User: The target is a helix-turn-helix transcriptional regulator.

Target sequence: MLTDTISEPESVSADEVFAEYEAALLAVIDAEGVDAVADATGLSPERVADIESGDGDPVTVSEAADLLALTDDWPDAETVRLELQDHVMLQMSSAVVDVDALADGIDAALDPKEVQQKIEGRQPMTLREYAEIHHYLAVENPW

Starting minibinder: MSKKTLKFMIEKFIKRSEHVAEVFGALAKQPKSEEEKEKLRAALQMALNLLEARLKDIREGLQ

Co-folded model of the target and the binder:
């Protein structure tokens, strides 16, 4: 699982959490190749190359799920997307953190309504936003 | 639903159910204000609602 790529997310920075997520995606692209990834995900080869190089628009959680679903460790992309959403909601539950606290605690310039919509999958969430949320919740989670 | 996906969802449901029980069992032992008790109740309800939804998805995947 993407959230399992880091053993102690509370002990690193949010930037380091994002870097680990990005490395997991790059490993998929390196293993499969840009053209094969594009064919399997429906992303353009140019977009896959932009994700690999860090150029272009910020990579989204939905795009990350498409890439992760190409590996044997993961189910289909829809189930990966659901799992990533569920992880955040359960971490909020475990840390006893609501969307107001989360919006105040992350460095993403989002109001609580935007945070809620992104967590619920009603607005696109970038992978960097997800890393900020994961890091904050790991710091707040006593478990 | 594929067998791979069904297995994944069942394994996650079990692992997360165990985690929820551990977390909220431990939190319930701590002294709490009435405000903290209400926040804990709301957090537990959110976790239970999510587990219920995933269980429903698993059951439908058996059809």
């Amino acid at each position: 699982m993407l959230t399992d790529t880091i053993s102690e997310p509370e002990s690193v920075s949010a930037d380091e959490v994002f870097a680990e997520y990005e490395a997991a995606l790059l490993a998929v692209i390196d293993a499969e190749g840009v053209d094969a990834v594009a064919d399997a995900t429906g992303l353009s080869p140019e977009r896959v190359a932009d994700i690999e190089s860090g150029d272009g628009d910020p990579v989204t959680v939905s795009e990350a799920a498409d890439l992760l679903a190409l590996t044997d460790d993961w189910p289909d992309a829809e189930t990966v997307r659901l799992e990533l959403q569920d992880h955040v909601m359960l971490q909020m539950s475990s840390a006893v953190v609501d969307v107001d606290a989360l919006a105040d605690g992350i460095d993403a310039a989002l109001d609580p309504k935007e945070v809620q919509q992104k967590i619920e999958g009603r607005q696109p969430m970038t992978l960097r936003e997800y890393a900020e949320i994961h890091h904050y919740l790991a710091v707040e989670n006593p478990w | 639903m594929s067998k791979k996906t069904l297995k994944f969802m069942i394994e996650k449901f079990i692992k997360r159910s165990e985690h929820v029980a551990e977390v909220f069992g431990a939190l319930a032992k701590q002294p709490k204000s009435e405000e903290e008790k209400e926040k804990l109740r709301a957090a537990l309800q959110m976790a239970l609602n999510l587990l219920e939804a995933r269980l429903k998805d698993i059951r439908e995947g058996l059809q």

Expert: Every structure and binding effect here is computed, not measured.

User: Is predicted binding lower or higher after changing the binder's R to E at position 16 and A to M at position 43?

Expert: Lower. On binder helix 1, R16 forms salt bridges with target E83 and D86, whereas E16 puts a negative charge beside D86. On helix 2, M43 reaches more target residues but loses a backbone hydrogen bond to S93, and the binder shifts. Repulsion is a plausible cause, though neither substitution is isolated.

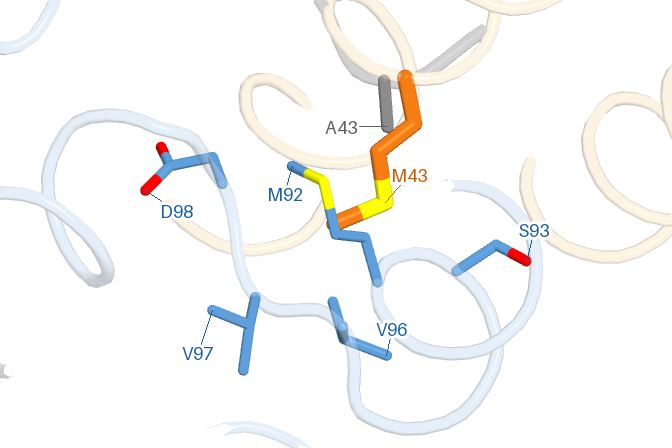
A to M at position 43 (old gray, overlaid on the new pose; new orange), near target M92, S93 and V96 (blue). Each close-up shows one of several predicted models, with close polar atoms joined by dashes; some don't hold up in repeat predictions, and the text doesn't count them.

User: I only have budget for predicted improvements. Does F to L at position 8 with H to L at position 19 qualify?

Expert: It doesn't; predicted binding goes down. Binder position 8 trades target P75 and T79 for W74, while L19 cannot make histidine's hydrogen bond to target S94. Either loss could matter.

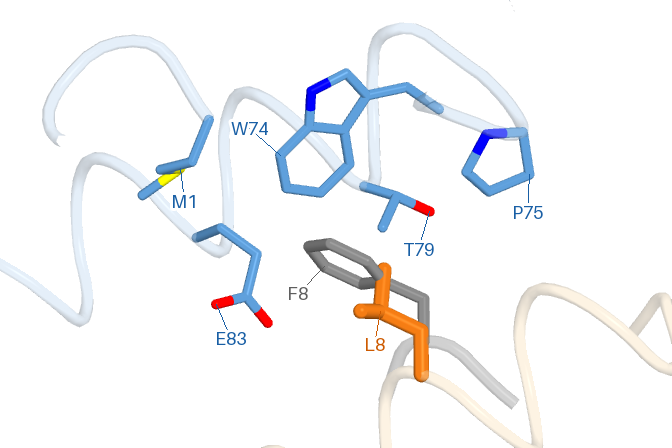
F to L at position 8, near target W74, P75 and T79.

User: Summarise the consequence of M to R at position 9 with E to K at position 60.

Expert: Greatly reduced predicted binding. Neither original residue contacts the target steadily, and the mutant cannot be placed reliably, so contacts offer no explanation.

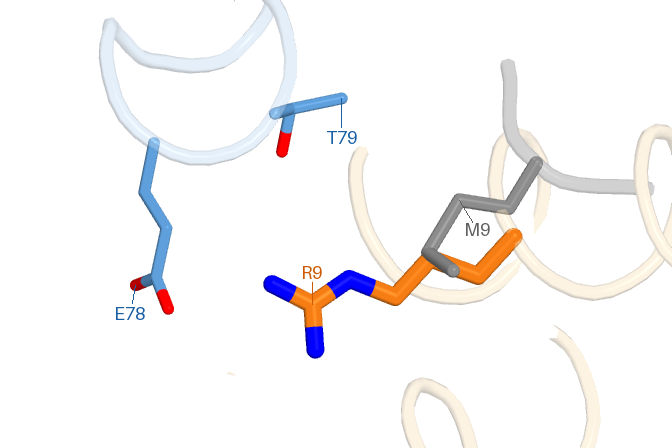
M to R at position 9, near target E78 and T79.

User: Does T to V at position 5 with R to K at position 16 sacrifice binding strength?

Expert: No, predicted strength improves greatly, and this becomes the working design. Binder V5 rests against target P75, which threonine only grazed, while K16 keeps the salt bridges to target E83 and D86. A better nonpolar match with proline may help, but the credit cannot be divided.

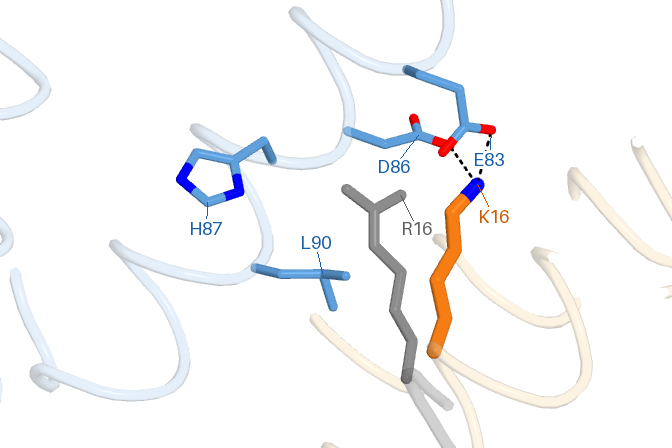
R to K at position 16, near target E83, D86 and L90.

User: Is binding lower or higher after V to Y at position 23 and A to W at position 47?

Expert: Far lower, by prediction. Binder V23 lies against target S94 and W143, and A47 skims target L90 and S93. The mutant has no dependable placement; perhaps the large rings crowd the interface.

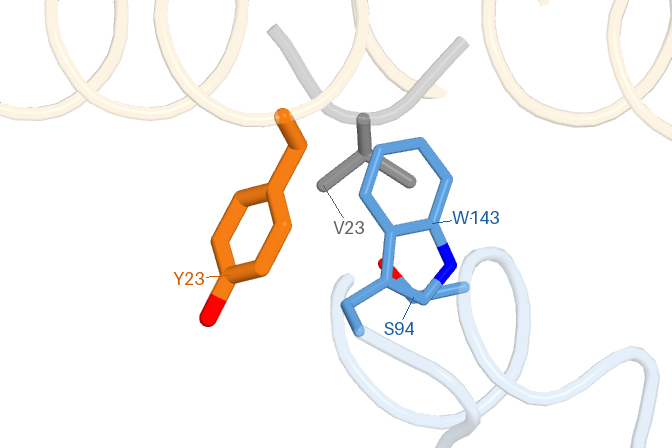
V to Y at position 23, near target S94 and W143.

User: Does K to V at position 16 qualify as an improvement?

Expert: It doesn't; predicted binding falls sharply. Valine still touches target L90 but loses the salt bridges to E83 and D86, and binder H19 loses its hydrogen bond. This acidic patch appears to want a long, positive side chain.

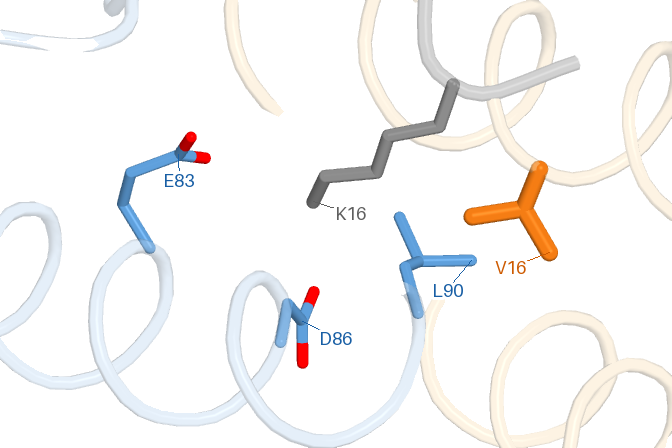
K to V at position 16, near target E83, D86 and L90.

User: Summarise the effect of H to F at position 19.

Expert: Essentially unaltered predicted binding, so it is not kept. Phenylalanine exchanges the hydrogen bond to target S94 for packing against L90 and S94, apparently an even trade.

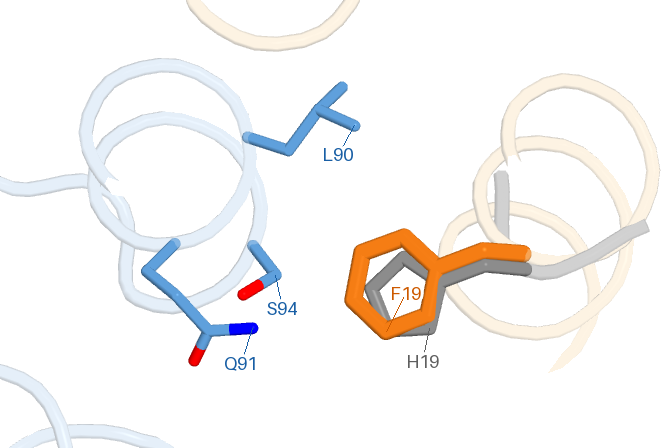
H to F at position 19, near target L90 and S94.

User: Does L to K at position 27 sacrifice strength?

Expert: No, predicted strength improves, and the working design takes it on. Leucine leaned on target W143; lysine instead donates a hydrogen bond to the target's S94 backbone. That may outweigh binder V23 and A26 also losing touch with W143.

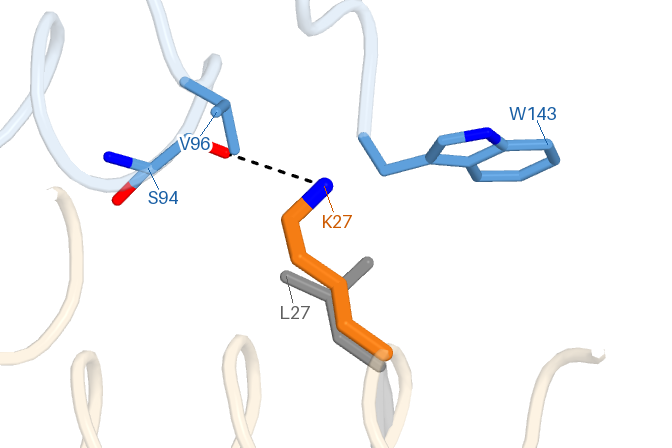
L to K at position 27, near target S94 and W143.

User: Is binding lower or higher after E to K at position 11 and K to R at position 12?

Expert: Neither; it is predicted to be about the same, so both are dropped. Binder position 11 has no stable target contact either way. R12 adds a salt bridge to target E83 without evident net benefit.

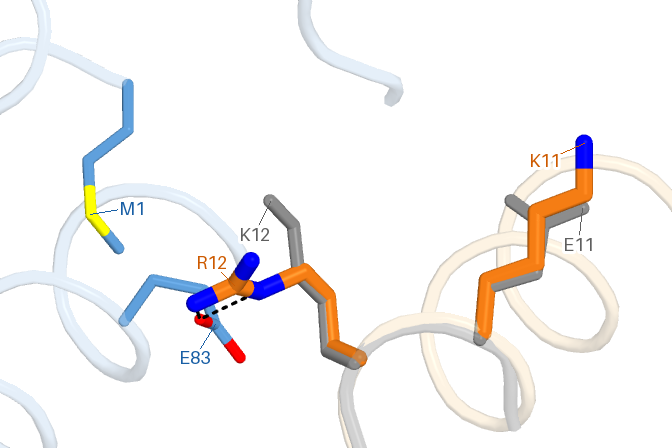
E to K at position 11 and K to R at position 12, with target M1 and E83.

User: Does V to S at position 5 with H to F at position 19 merit my budget?

Expert: It doesn't; modelled binding goes down. Binder S5 gives up target P75 for hydrogen bonds to D76, while F19 swaps its hydrogen bond for contact with target L90, S94 and W143. Since F19 alone was neutral earlier, serine is the likelier cause.

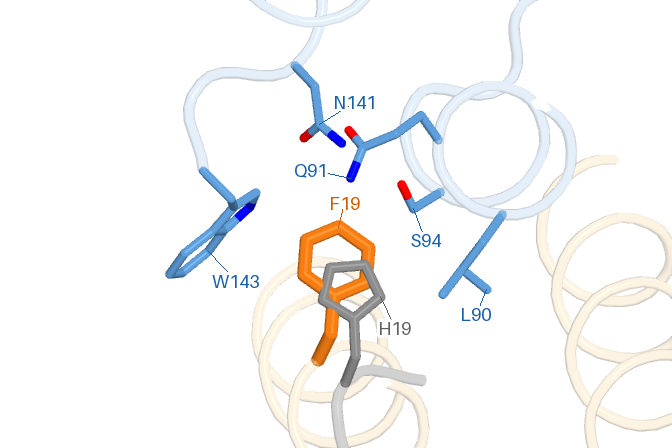
H to F at position 19, near target L90, S94 and W143.

User: Summarise the consequence of V to D at position 5 with K to D at position 16.

Expert: Greatly reduced predicted binding, with no trustworthy bound arrangement. The substitutions remove the valine against target P75 and the lysine pairing with target E83 and D86. This acidic surface probably repels the aspartates.

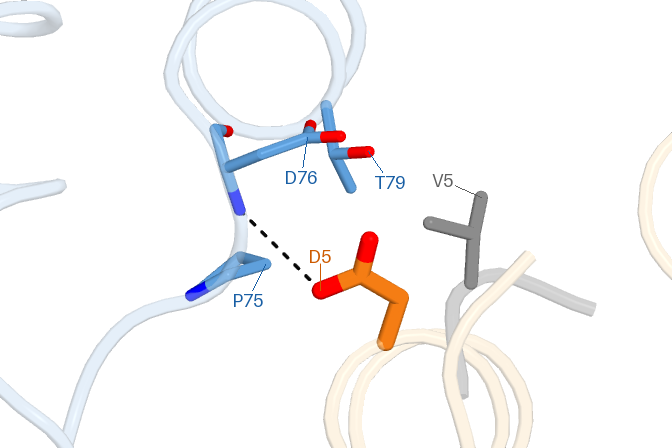
V to D at position 5, near target P75, D76 and T79.

User: Does M to R at position 9 with L to I at position 40 cost binding strength?

Expert: No, predicted strength improves, and both join the working design. Binder M9 only brushed target L82, whereas R9 lies against target T79 and hydrogen-bonds to it. Position 40 stays marginal to target V96, and binder V23 and A26 regain target W143. Neither substitution is isolated, but the earlier decline with R9 now seems tied to its partner, K60.

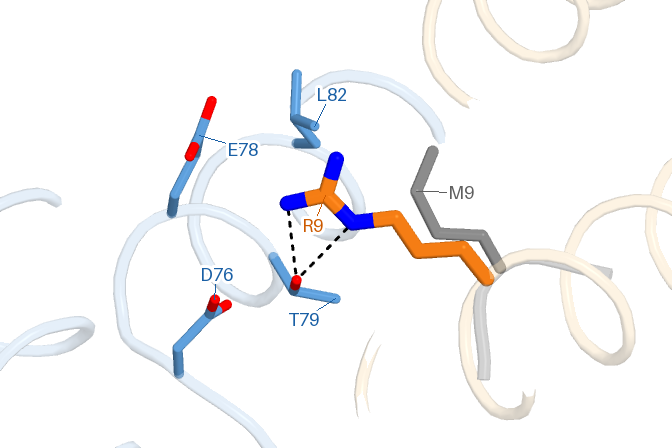
M to R at position 9, near target T79 and L82.

User: Is binding lower or higher after R to K at position 9 and K to E at position 12?

Expert: Far lower in the prediction. Binder K9 loses the hydrogen bond to target T79, and E12 brings a negative charge against target E83, suggesting repulsion. Binder M46 also loses contact with target M92 and S93.

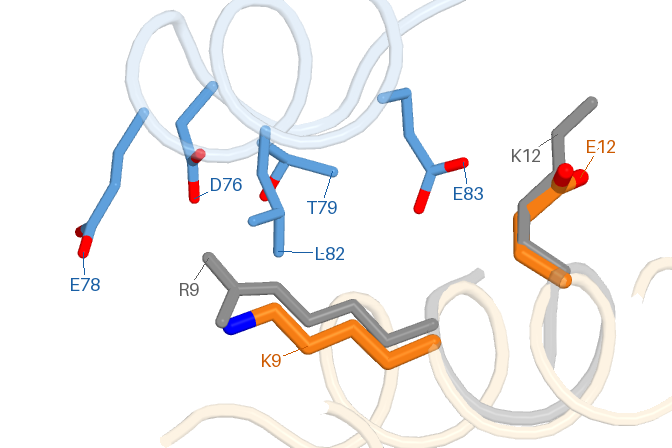
R to K at position 9 and K to E at position 12, near target T79 and E83.

User: Does R to M at position 9 qualify as an improvement?

Expert: It doesn't; predicted binding is flat, and R9 stays. Methionine loses the hydrogen bond to target T79, while binder R54 regains target L82. That bond seems dispensable, so I40 may have contributed to the earlier gain, though its contacts don't show how.

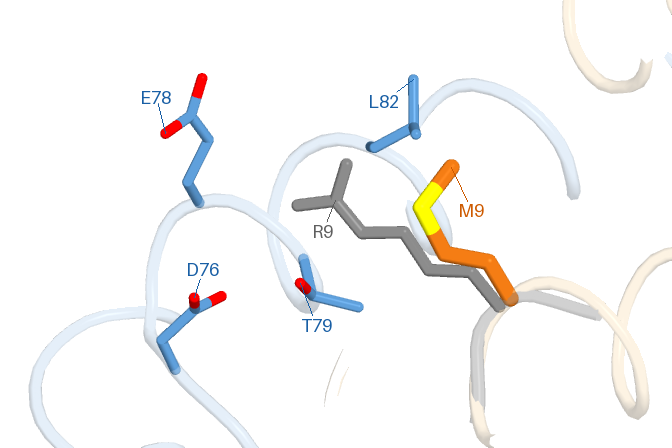
R to M at position 9, near target T79 and L82.

User: Summarise the effect of F to L at position 24 with A to Y at position 26.

Expert: Reduced predicted binding. Binder position 24 loses a faint contact with target S93, while Y26 keeps target W143 and adds P142. These contacts don't explain the drop.

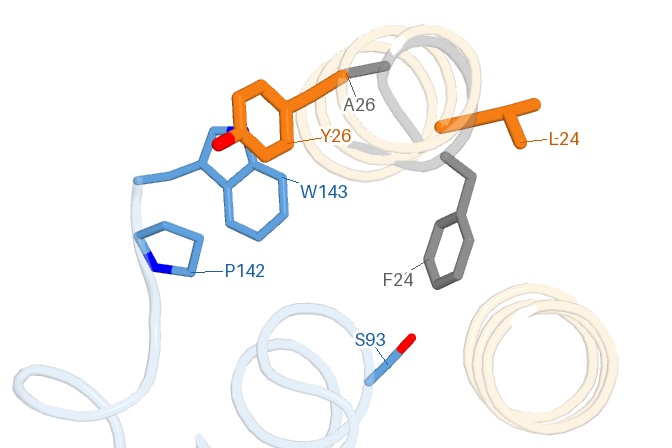
F to L at position 24 and A to Y at position 26, near target S93, P142 and W143.

User: Does R to Y at position 9 sacrifice strength?

Expert: No, predicted strength is preserved, though without a gain R9 stays. Tyrosine replaces the hydrogen bond with packing against target T79 and L82, again suggesting a tolerant position.

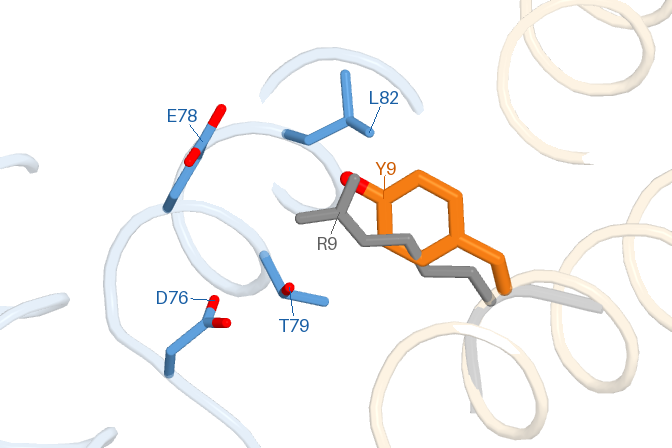
R to Y at position 9, near target T79 and L82.

User: Is binding lower or higher after V to Y at position 5 and L to S at position 44?

Expert: Predicted binding is far lower. Binder Y5 still meets target P75, position 44 still grazes target S93, and binder R9 loses packing with target T79. Such small changes leave the large loss unexplained.

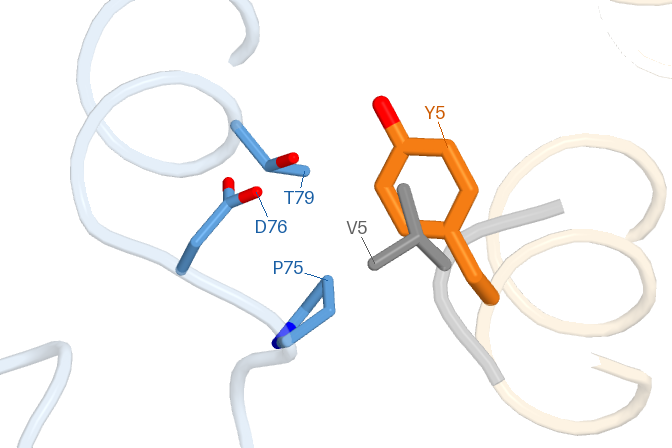
V to Y at position 5, near target P75, D76 and T79.

User: Which design is best overall?

Expert: The working design carrying V5, R9, K16, K27 and I40, predicted to bind far better than the start: MSKKVLKFRIEKFIKKSEHVAEVFGAKAKQPKSEEEKEKIRAALQMALNLLEARLKDIREGLQ

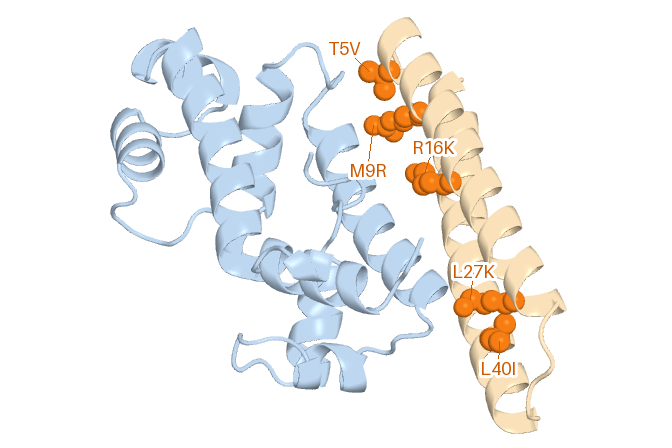
The final complex, with the target pale blue, the binder pale orange and substituted side chains as orange spheres.

User: What does this target want from a binder?

Expert: The predictions favor positive charge at binder position 16, facing target E83 and D86, a compact nonpolar valine at 5 against target P75, and lysine at 27 reaching the target's S94 backbone. Binder position 19 accepts histidine or phenylalanine, and 9 accepts arginine, methionine or tyrosine.

Nonpolar binder residues supply much of the remaining interface: F8 against target W74, P75 and T79; V23 and A26 against target W143; and A43, M46 and L50 along the target helix bearing M89 and S93. Binder R54 pairs with target D86.

The predictions argue against acidic residues at binder positions 12 and 16 and, less certainly, added bulk at 23, 26 and 47, though all of that evidence comes from paired substitutions.